Q: The target is a gene transfer agent family protein: MDFDDQLRRYFATDDLMSVTPDVLASGIEHMRVDFGLAQDGERRFALWAMLHMFGAAPDLDVAFDNEEDRNSARNLMELLERAAPE

The starting nanobody is: QVQLVESGGGLVQAGGSLRLSCAASGSTFSFYIMGWYRQAPGKQREVVATSNFIGETEYADSVKGRFTISRDNDKNTVDLQMNNLKPEDTADYYCRAIVIRSGNKVGEYWGQGTQVTVSS

The two are predicted to dock like this:
């Protein structure tokens, strides 16, 4: 799982600061379609995590069938909200 | 497992510059977000700057325009260029990474810290 490779897949670049809003929206929509079709658990989680960065991830109850992946996603969300970790 | 090692701290006069570097090592992980935090004596640790995997950066208001975070994916490093340093920037500086590892495991890692002292 390499986020740079995935960014190149969906946006044709790993430098998203250089893409137009239309290219960005199109890549996010492609990601949402692939997430809906993904059956591999690691692929599905990676797509969710990328969509979460864009503010486009579905709710966890919809996103994941198993509790382990939901807990991992909650952990990621919690770590991102913390400003001063212990 | 991921290890983070900071370098570049030291003593500098007010108005000066320092560049901190954080080198990451380990296998089978993807960086979701990396950042620099600092803790002054008697204060809570605070975020200084972050860089996520899509290249977005955020800065604390107190350092905007003076500090620049940059990431080098080839070297697995994240740097903090600190310009126009002030005595209030004196602190221990820590590198933090949030990663996604195989098996959909999310990890948080911290370096041991590097001391920055800014004298007036």
């Amino acid at each position: 799982m390499d986020f740079d490779d995935q960014l190149r897949r969906y946006f044709a670049t790993d430098d998203l600061m250089s893409v137009t809003p239309d290219v960005l929206a199109s890549g996010i929509e492609h990601m949402r379609v692939d997430f809906g079709l993904a059956q591999d658990g690691e692929r599905r989680f990676a797509l969710w995590a990328m969509l979460h960065m864009f503010g486009a991830a579905p709710d966890l109850d919809v996103a994941f069938d198993n509790e382990e992946d939901r807990n991992s996603a909650r952990n990621l969300m919690e770590l991102l909200e913390r400003a001063a970790p212990e | 497992q991921v290890q983070l090692v900071e370098s570049g701290g030291g003593l500098v006069q007010a108005g000066g510059s320092l560049r901190l570097s954080c080198a990451a090592s380990g296998s089978t992980f993807s960086f979701y977000i990396m950042g620099w935090y600092r803790q002054a004596p008697g204060k809570q640790r605070e975020v200084v700057a972050t860089s996520n995997f899509i290249g977005e950066t955020e800065y604390a208001d107190s350092v905007k325009g003076r500090f620049t975070i940059s990431r080098d994916n080839d070297k697995n490093t994240v740097d903090l260029q600190m310009n126009n340093l002030k005595p209030e920037d004196t602190a221990d500086y820590y590198c933090r990474a949030i990663v996604i590892r195989s098996g959909n495991k999310v990890g948080e890692y911290w370096g041991q810290g590097t001391q920055v002292t800014v004298s007036s």

What is the site like?

A: It is a largely helical, hydrophobic surface including target F3, F45, M53, L76 and L80, with polar E42, D69 and S72 alongside. Numbering is sequential along each chain. All structures and binding effects here are computed, not measured.

Q: What does F53I do in the binder's CDR2?

A: F53 rests against target F3, L7, M50 and M53. The mutant is a far poorer predicted binder, with no reliable placement. Isoleucine probably cannot fill the space the ring occupies.

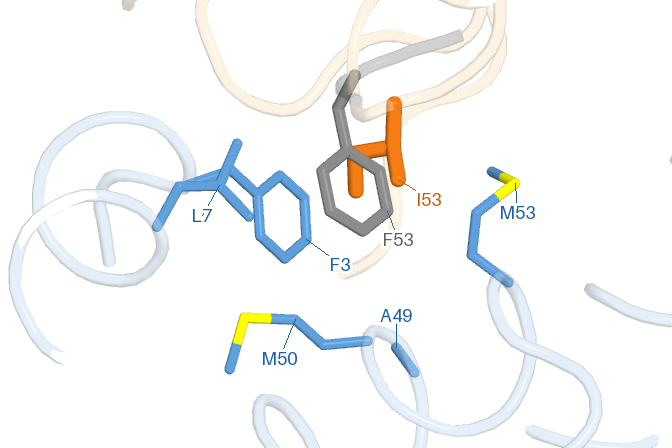
F53I overlaid on the parent pose, old side chain gray and new orange, with target F3, L7, M50 and M53 in blue. Each close-up shows one of several predicted models, with close polar atoms joined by dashes; the text counts only contacts that most of the models share.

Q: And V106S in CDR3?

A: V106 touches target F45, S72 and L76. The change is predicted to impair binding greatly. Serine keeps only L76, suggesting that this spot needs nonpolar bulk.

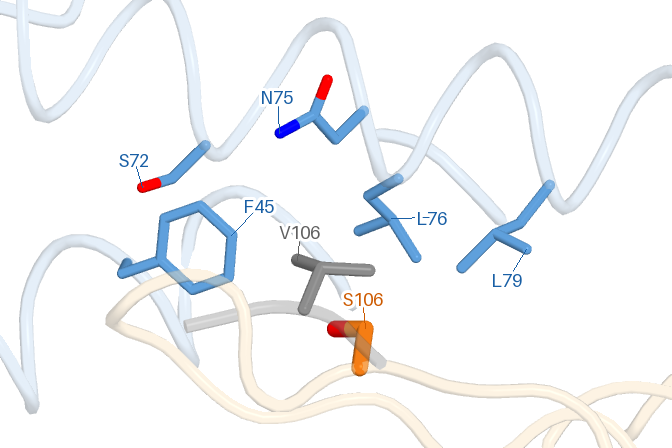
V106S with target F45, S72 and L76.

Q: What about I100L?

A: I100 in CDR3 meets target F3 and F45. Predicted binding is about unchanged, so the parent sequence stays. Leucine, similarly sized and hydrophobic, reaches both rings too.

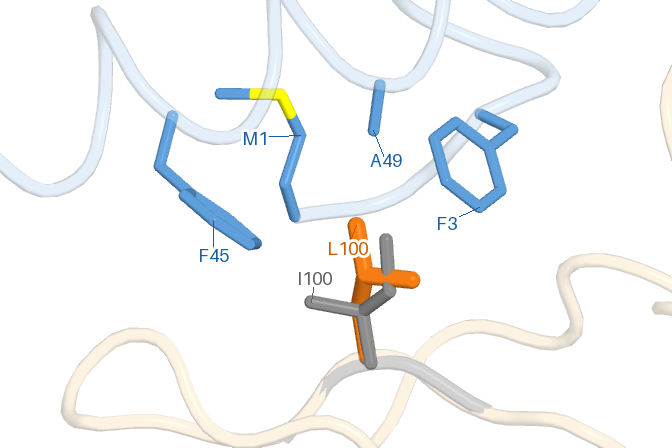
I100L with target F3 and F45.

Q: And I33L in CDR1?

A: I33 only grazes target L80. This mutant is superior by the score and becomes the parent sequence. Leucine sits properly against L80, probably because it branches farther from the backbone, although binder I100 loses target F3.

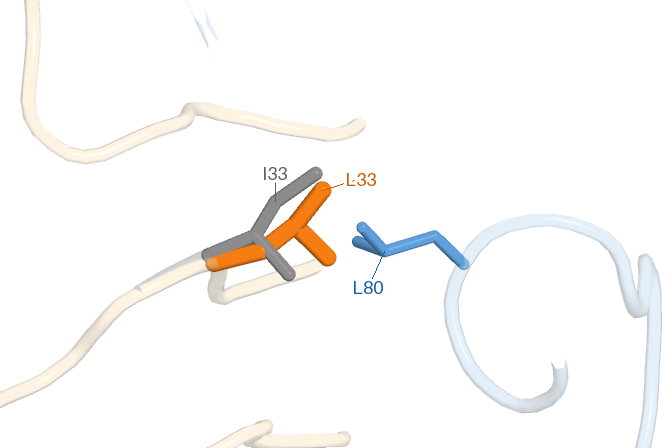
I33L with target L80.

Q: How do F31E, I98F, N104L and G107T fare together?

A: F31 brushes target F3, I98 touches L79 and L80, and G107 has no steady partner. N104 in CDR3 lies against target E42 and F45 and hydrogen-bonds to G41, D69 and S72. The mutant is expected to be a much weaker binder and has no dependable pose. Losing N104's amide may matter, but no change is isolated.

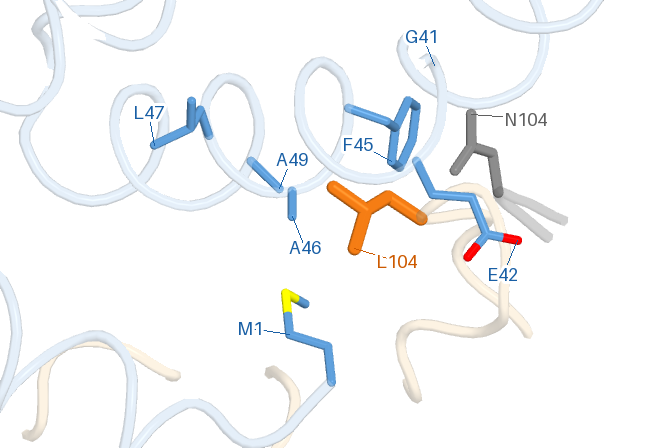
N104L overlaid on the parent pose, with target G41, E42 and F45.

Q: What about S30E, F53H, R96P and G103R?

A: S30, R96 and G103 hydrogen-bond to target M1, L79 and E42 respectively, while F53 occupies its hydrophobic patch. The mutant is far inferior by the score, and its placement is uncertain. Histidine may be too polar for that patch, and adding proline or removing glycine could distort CDR3.

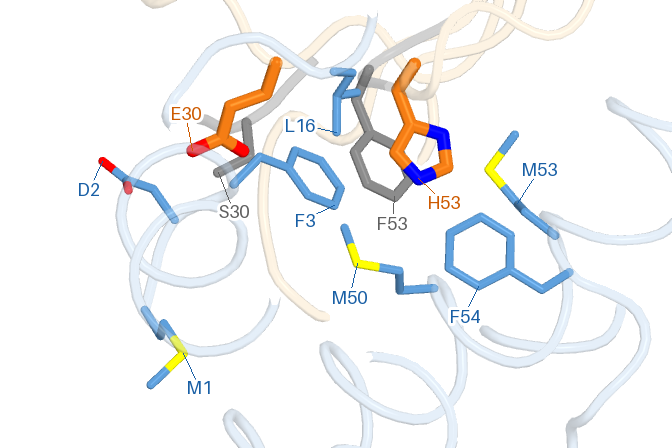
F53H and S30E with target M1, F3, M50 and M53.

Q: And S30F, Y32L, I98F and E108I?

A: Y32 in CDR1 nestles among target F3, A49, M53, L76 and L80, hydrogen-bonding to A49's backbone. S30 meets target M1 and F3, I98 and E108 share L79, and E108 forms a salt bridge with target R82. These changes are predicted to impair binding severely. No clear pose emerges, and losing Y32's broad ring is one plausible cause.

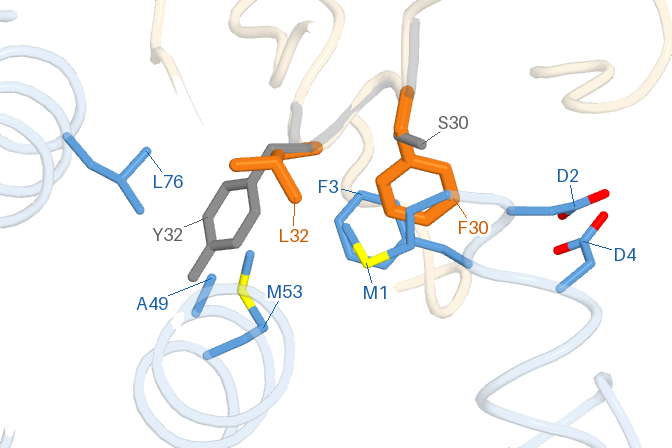
Y32L and S30F overlaid on the parent pose, with target F3, A49, M53 and L76.

Q: What happens with F31L, S102E, N104S and E108I?

A: F31 and S102 skim target F3 and E42 respectively, N104 holds its hydrogen bonds, and E108 pairs with target R82. This is a much poorer predicted binder that cannot be placed reliably. Serine may be too short to replace asparagine, and E102 could repel target E42.

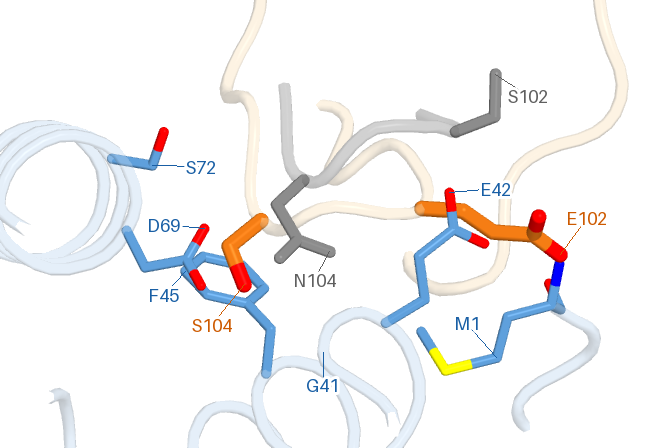
N104S and S102E overlaid on the parent pose, with target E42, D69 and S72.

Q: And S30H, F31Y, N104V and E108T?

A: S30 and F31 lie by the target's N-terminus, N104 links target G41 and D69, and E108 meets L79 and R82. By the score, the mutant is greatly inferior. H30 just grazes target F3, and the other new residues make no lasting contact. The lost polar links may contribute.

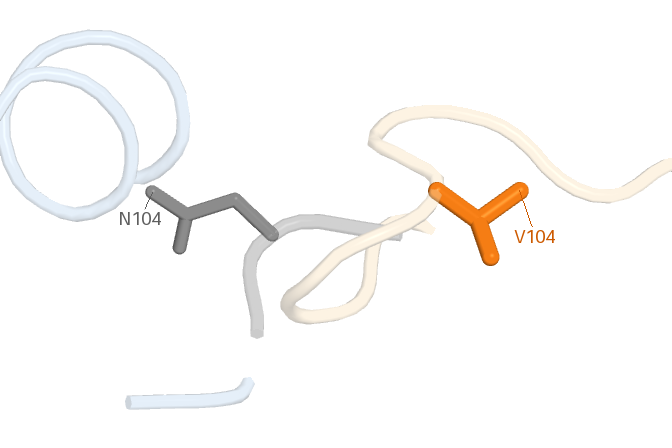
N104V, with the parent binder overlaid on the new pose.

Q: What of Y32D, N52F, I98R and G103Y?

A: Y32 and I98 cover the hydrophobic surface, N52 touches target M53, and G103's backbone bonds to E42. A far weaker binder is expected. The pose shifts: D32 meets target F54, F52 meets F54 and G55, R98 bonds to M53's backbone, and Y103 touches F3. The new charges probably suit the original nonpolar surroundings poorly.

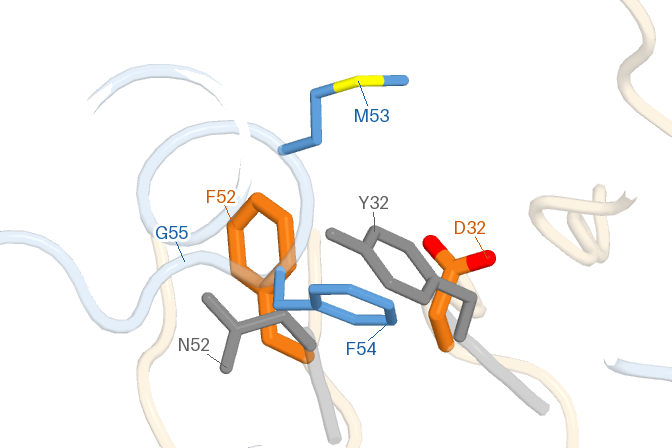
Y32D and N52F with target M53, F54 and G55, the parent binder overlaid on the new pose.

Q: How about S30N, F31Y, S102P and E108D?

A: S30 bonds to target M1's backbone and touches F3, F31 and S102 are marginal, and E108 meets target L79 and R82. The combination is predicted to improve binding and becomes the parent sequence. N30 adds a hydrogen bond to target F3's backbone and contact with D2, while binder V47 and T50 gain target A84. Y31 and P102 stay marginal, and D108 keeps L79 without the salt bridge. N30's reach may help, or proline may stiffen CDR3, but the effects cannot be separated.

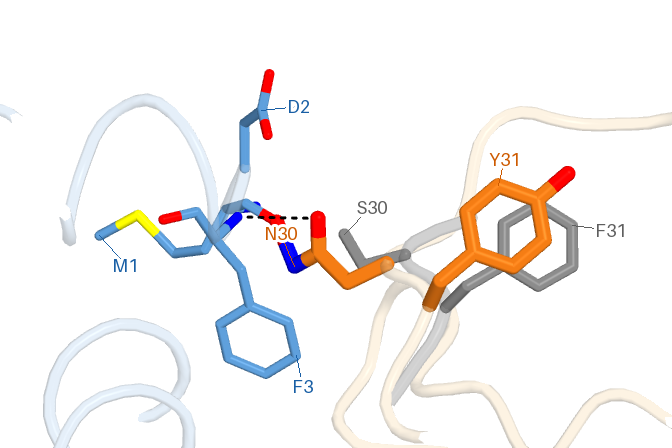
S30N and F31Y with target M1, D2 and F3.

Q: And R101L?

A: R101 in CDR3 has no steady target partner. The mutant is about level by the score and is not kept. Leucine finds no partner either, which likely explains the tolerance.

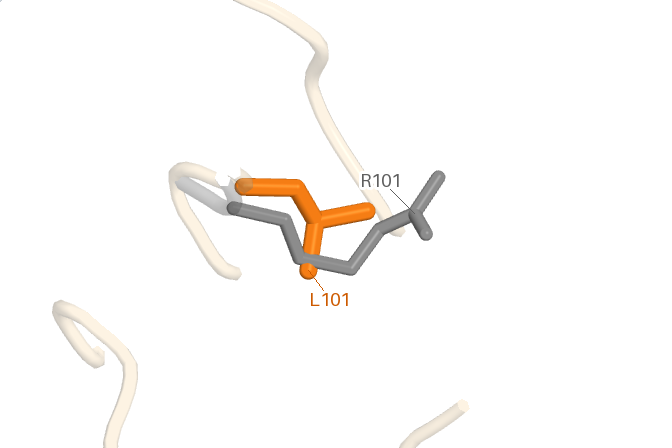
R101L in close-up.

Q: What about N30Y, T50E, I54L and N104Y?

A: N30 and N104 supply hydrogen bonds, T50 touches target A84, and I54 contacts L7, L16, M53 and F54. The changes are predicted to impair binding sharply, leaving no trustworthy pose. Tyrosines may be too bulky to replace the compact amides.

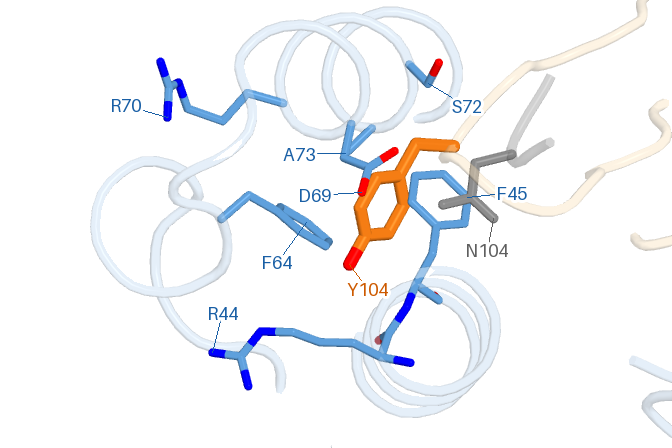
N104Y overlaid on the parent pose, with target F45, D69 and S72.

Q: And N30Y, Y32M, T50Y and I100Y?

A: N30 bonds to the target backbone at M1 and F3, and Y32 does so at A49 and M53. T50 touches target A84, and I100 touches F45. The result is a far poorer predicted binder. Y30 loses the F3 bond, and M32 loses both bonds plus target L80. Y50 spreads across target A83 to P85 and Y100 keeps F45, which apparently does not compensate.

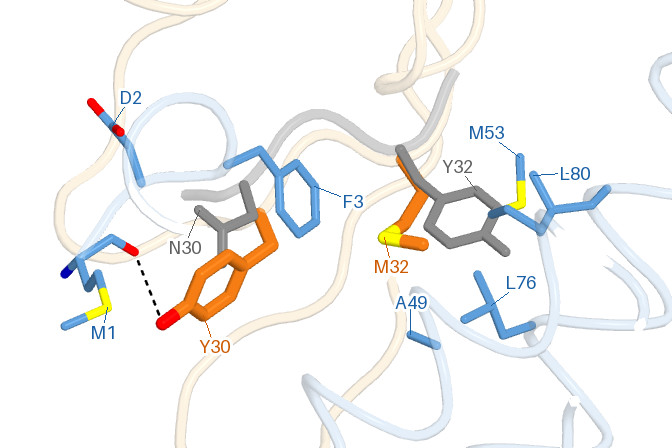
Y32M and N30Y with target M1, F3, A49, M53 and L80.

Q: What do E58S, I98Y, I100L and V106Y do?

A: E58 touches target P85, I98 meets L79, I100 meets F45, and V106 lies against S72 and L76. The mutant is expected to be a much weaker binder. In a different pose, Y98 meets target H52, L100 meets L16 and M17, Y106 meets M53, and S58 has no partner. Since I100L alone is tolerated, crowding by the tyrosines is a likelier cause.

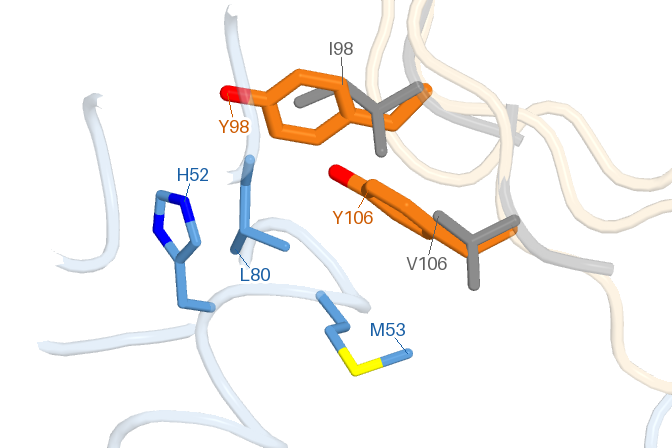
V106Y and I98Y with target H52, M53 and L80, the parent binder overlaid on the new pose.

Q: And F29A, N52L, E58K and R101L?

A: In CDR2, N52 touches target M53 and E58 touches P85, while F29 and R101 lack steady contacts. This mutant is a better predicted binder, and its changes are kept. L52 and K58 retain the same partners, and A29 and L101 have none. Leucine may suit methionine better, and lysine the acidic target, but the contacts do not explain the gain.

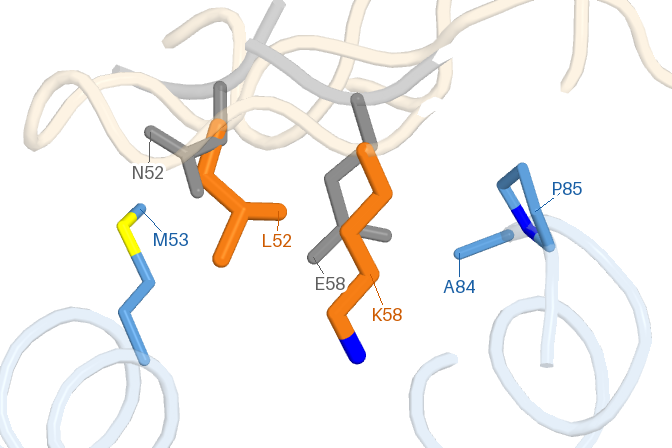
E58K and N52L with target M53, A84 and P85.

Q: Which design is best overall?

A: It carries F29A, S30N, F31Y, I33L, N52L, E58K, R101L, S102P and E108D. It is far superior to the start by the score, with a confidently predicted interface: QVQLVESGGGLVQAGGSLRLSCAASGSTANYYLMGWYRQAPGKQREVVATSLFIGETKYADSVKGRFTISRDNDKNTVDLQMNNLKPEDTADYYCRAIVILPGNKVGDYWGQGTQVTVSS

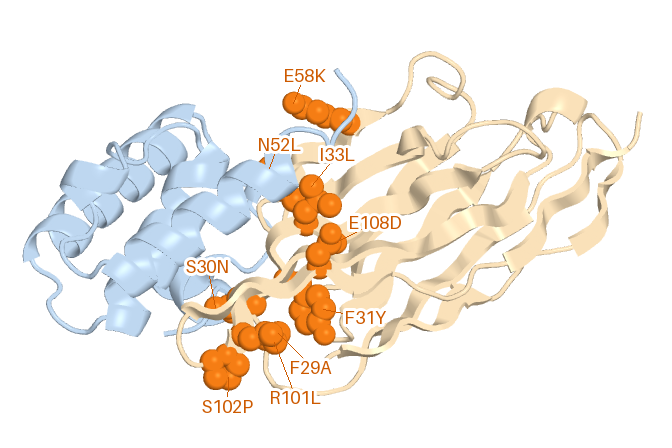
The final complex, with the target pale blue, the binder pale orange and changed side chains as orange spheres.

Q: What does this target want from a binder?

A: The predictions favor aromatic Y32 and F53 around target F3 and M53, supported by aliphatic L33, L52 and I54. In CDR3, they favor modest aliphatic side chains at 98, 100 and 106, against target L79, F45 and L76 respectively. Compact N30 and N104, with G103's backbone, supply hydrogen bonds to the target's N-terminus and its polar patch around E42 and D69.

They disfavor isoleucine at binder position 53 and serine at 106. With less certainty, because those changes come in groups, they also disfavor replacing Y32 or N104, burying charges in the hydrophobic surface, and putting large rings at 30, 98 or 106.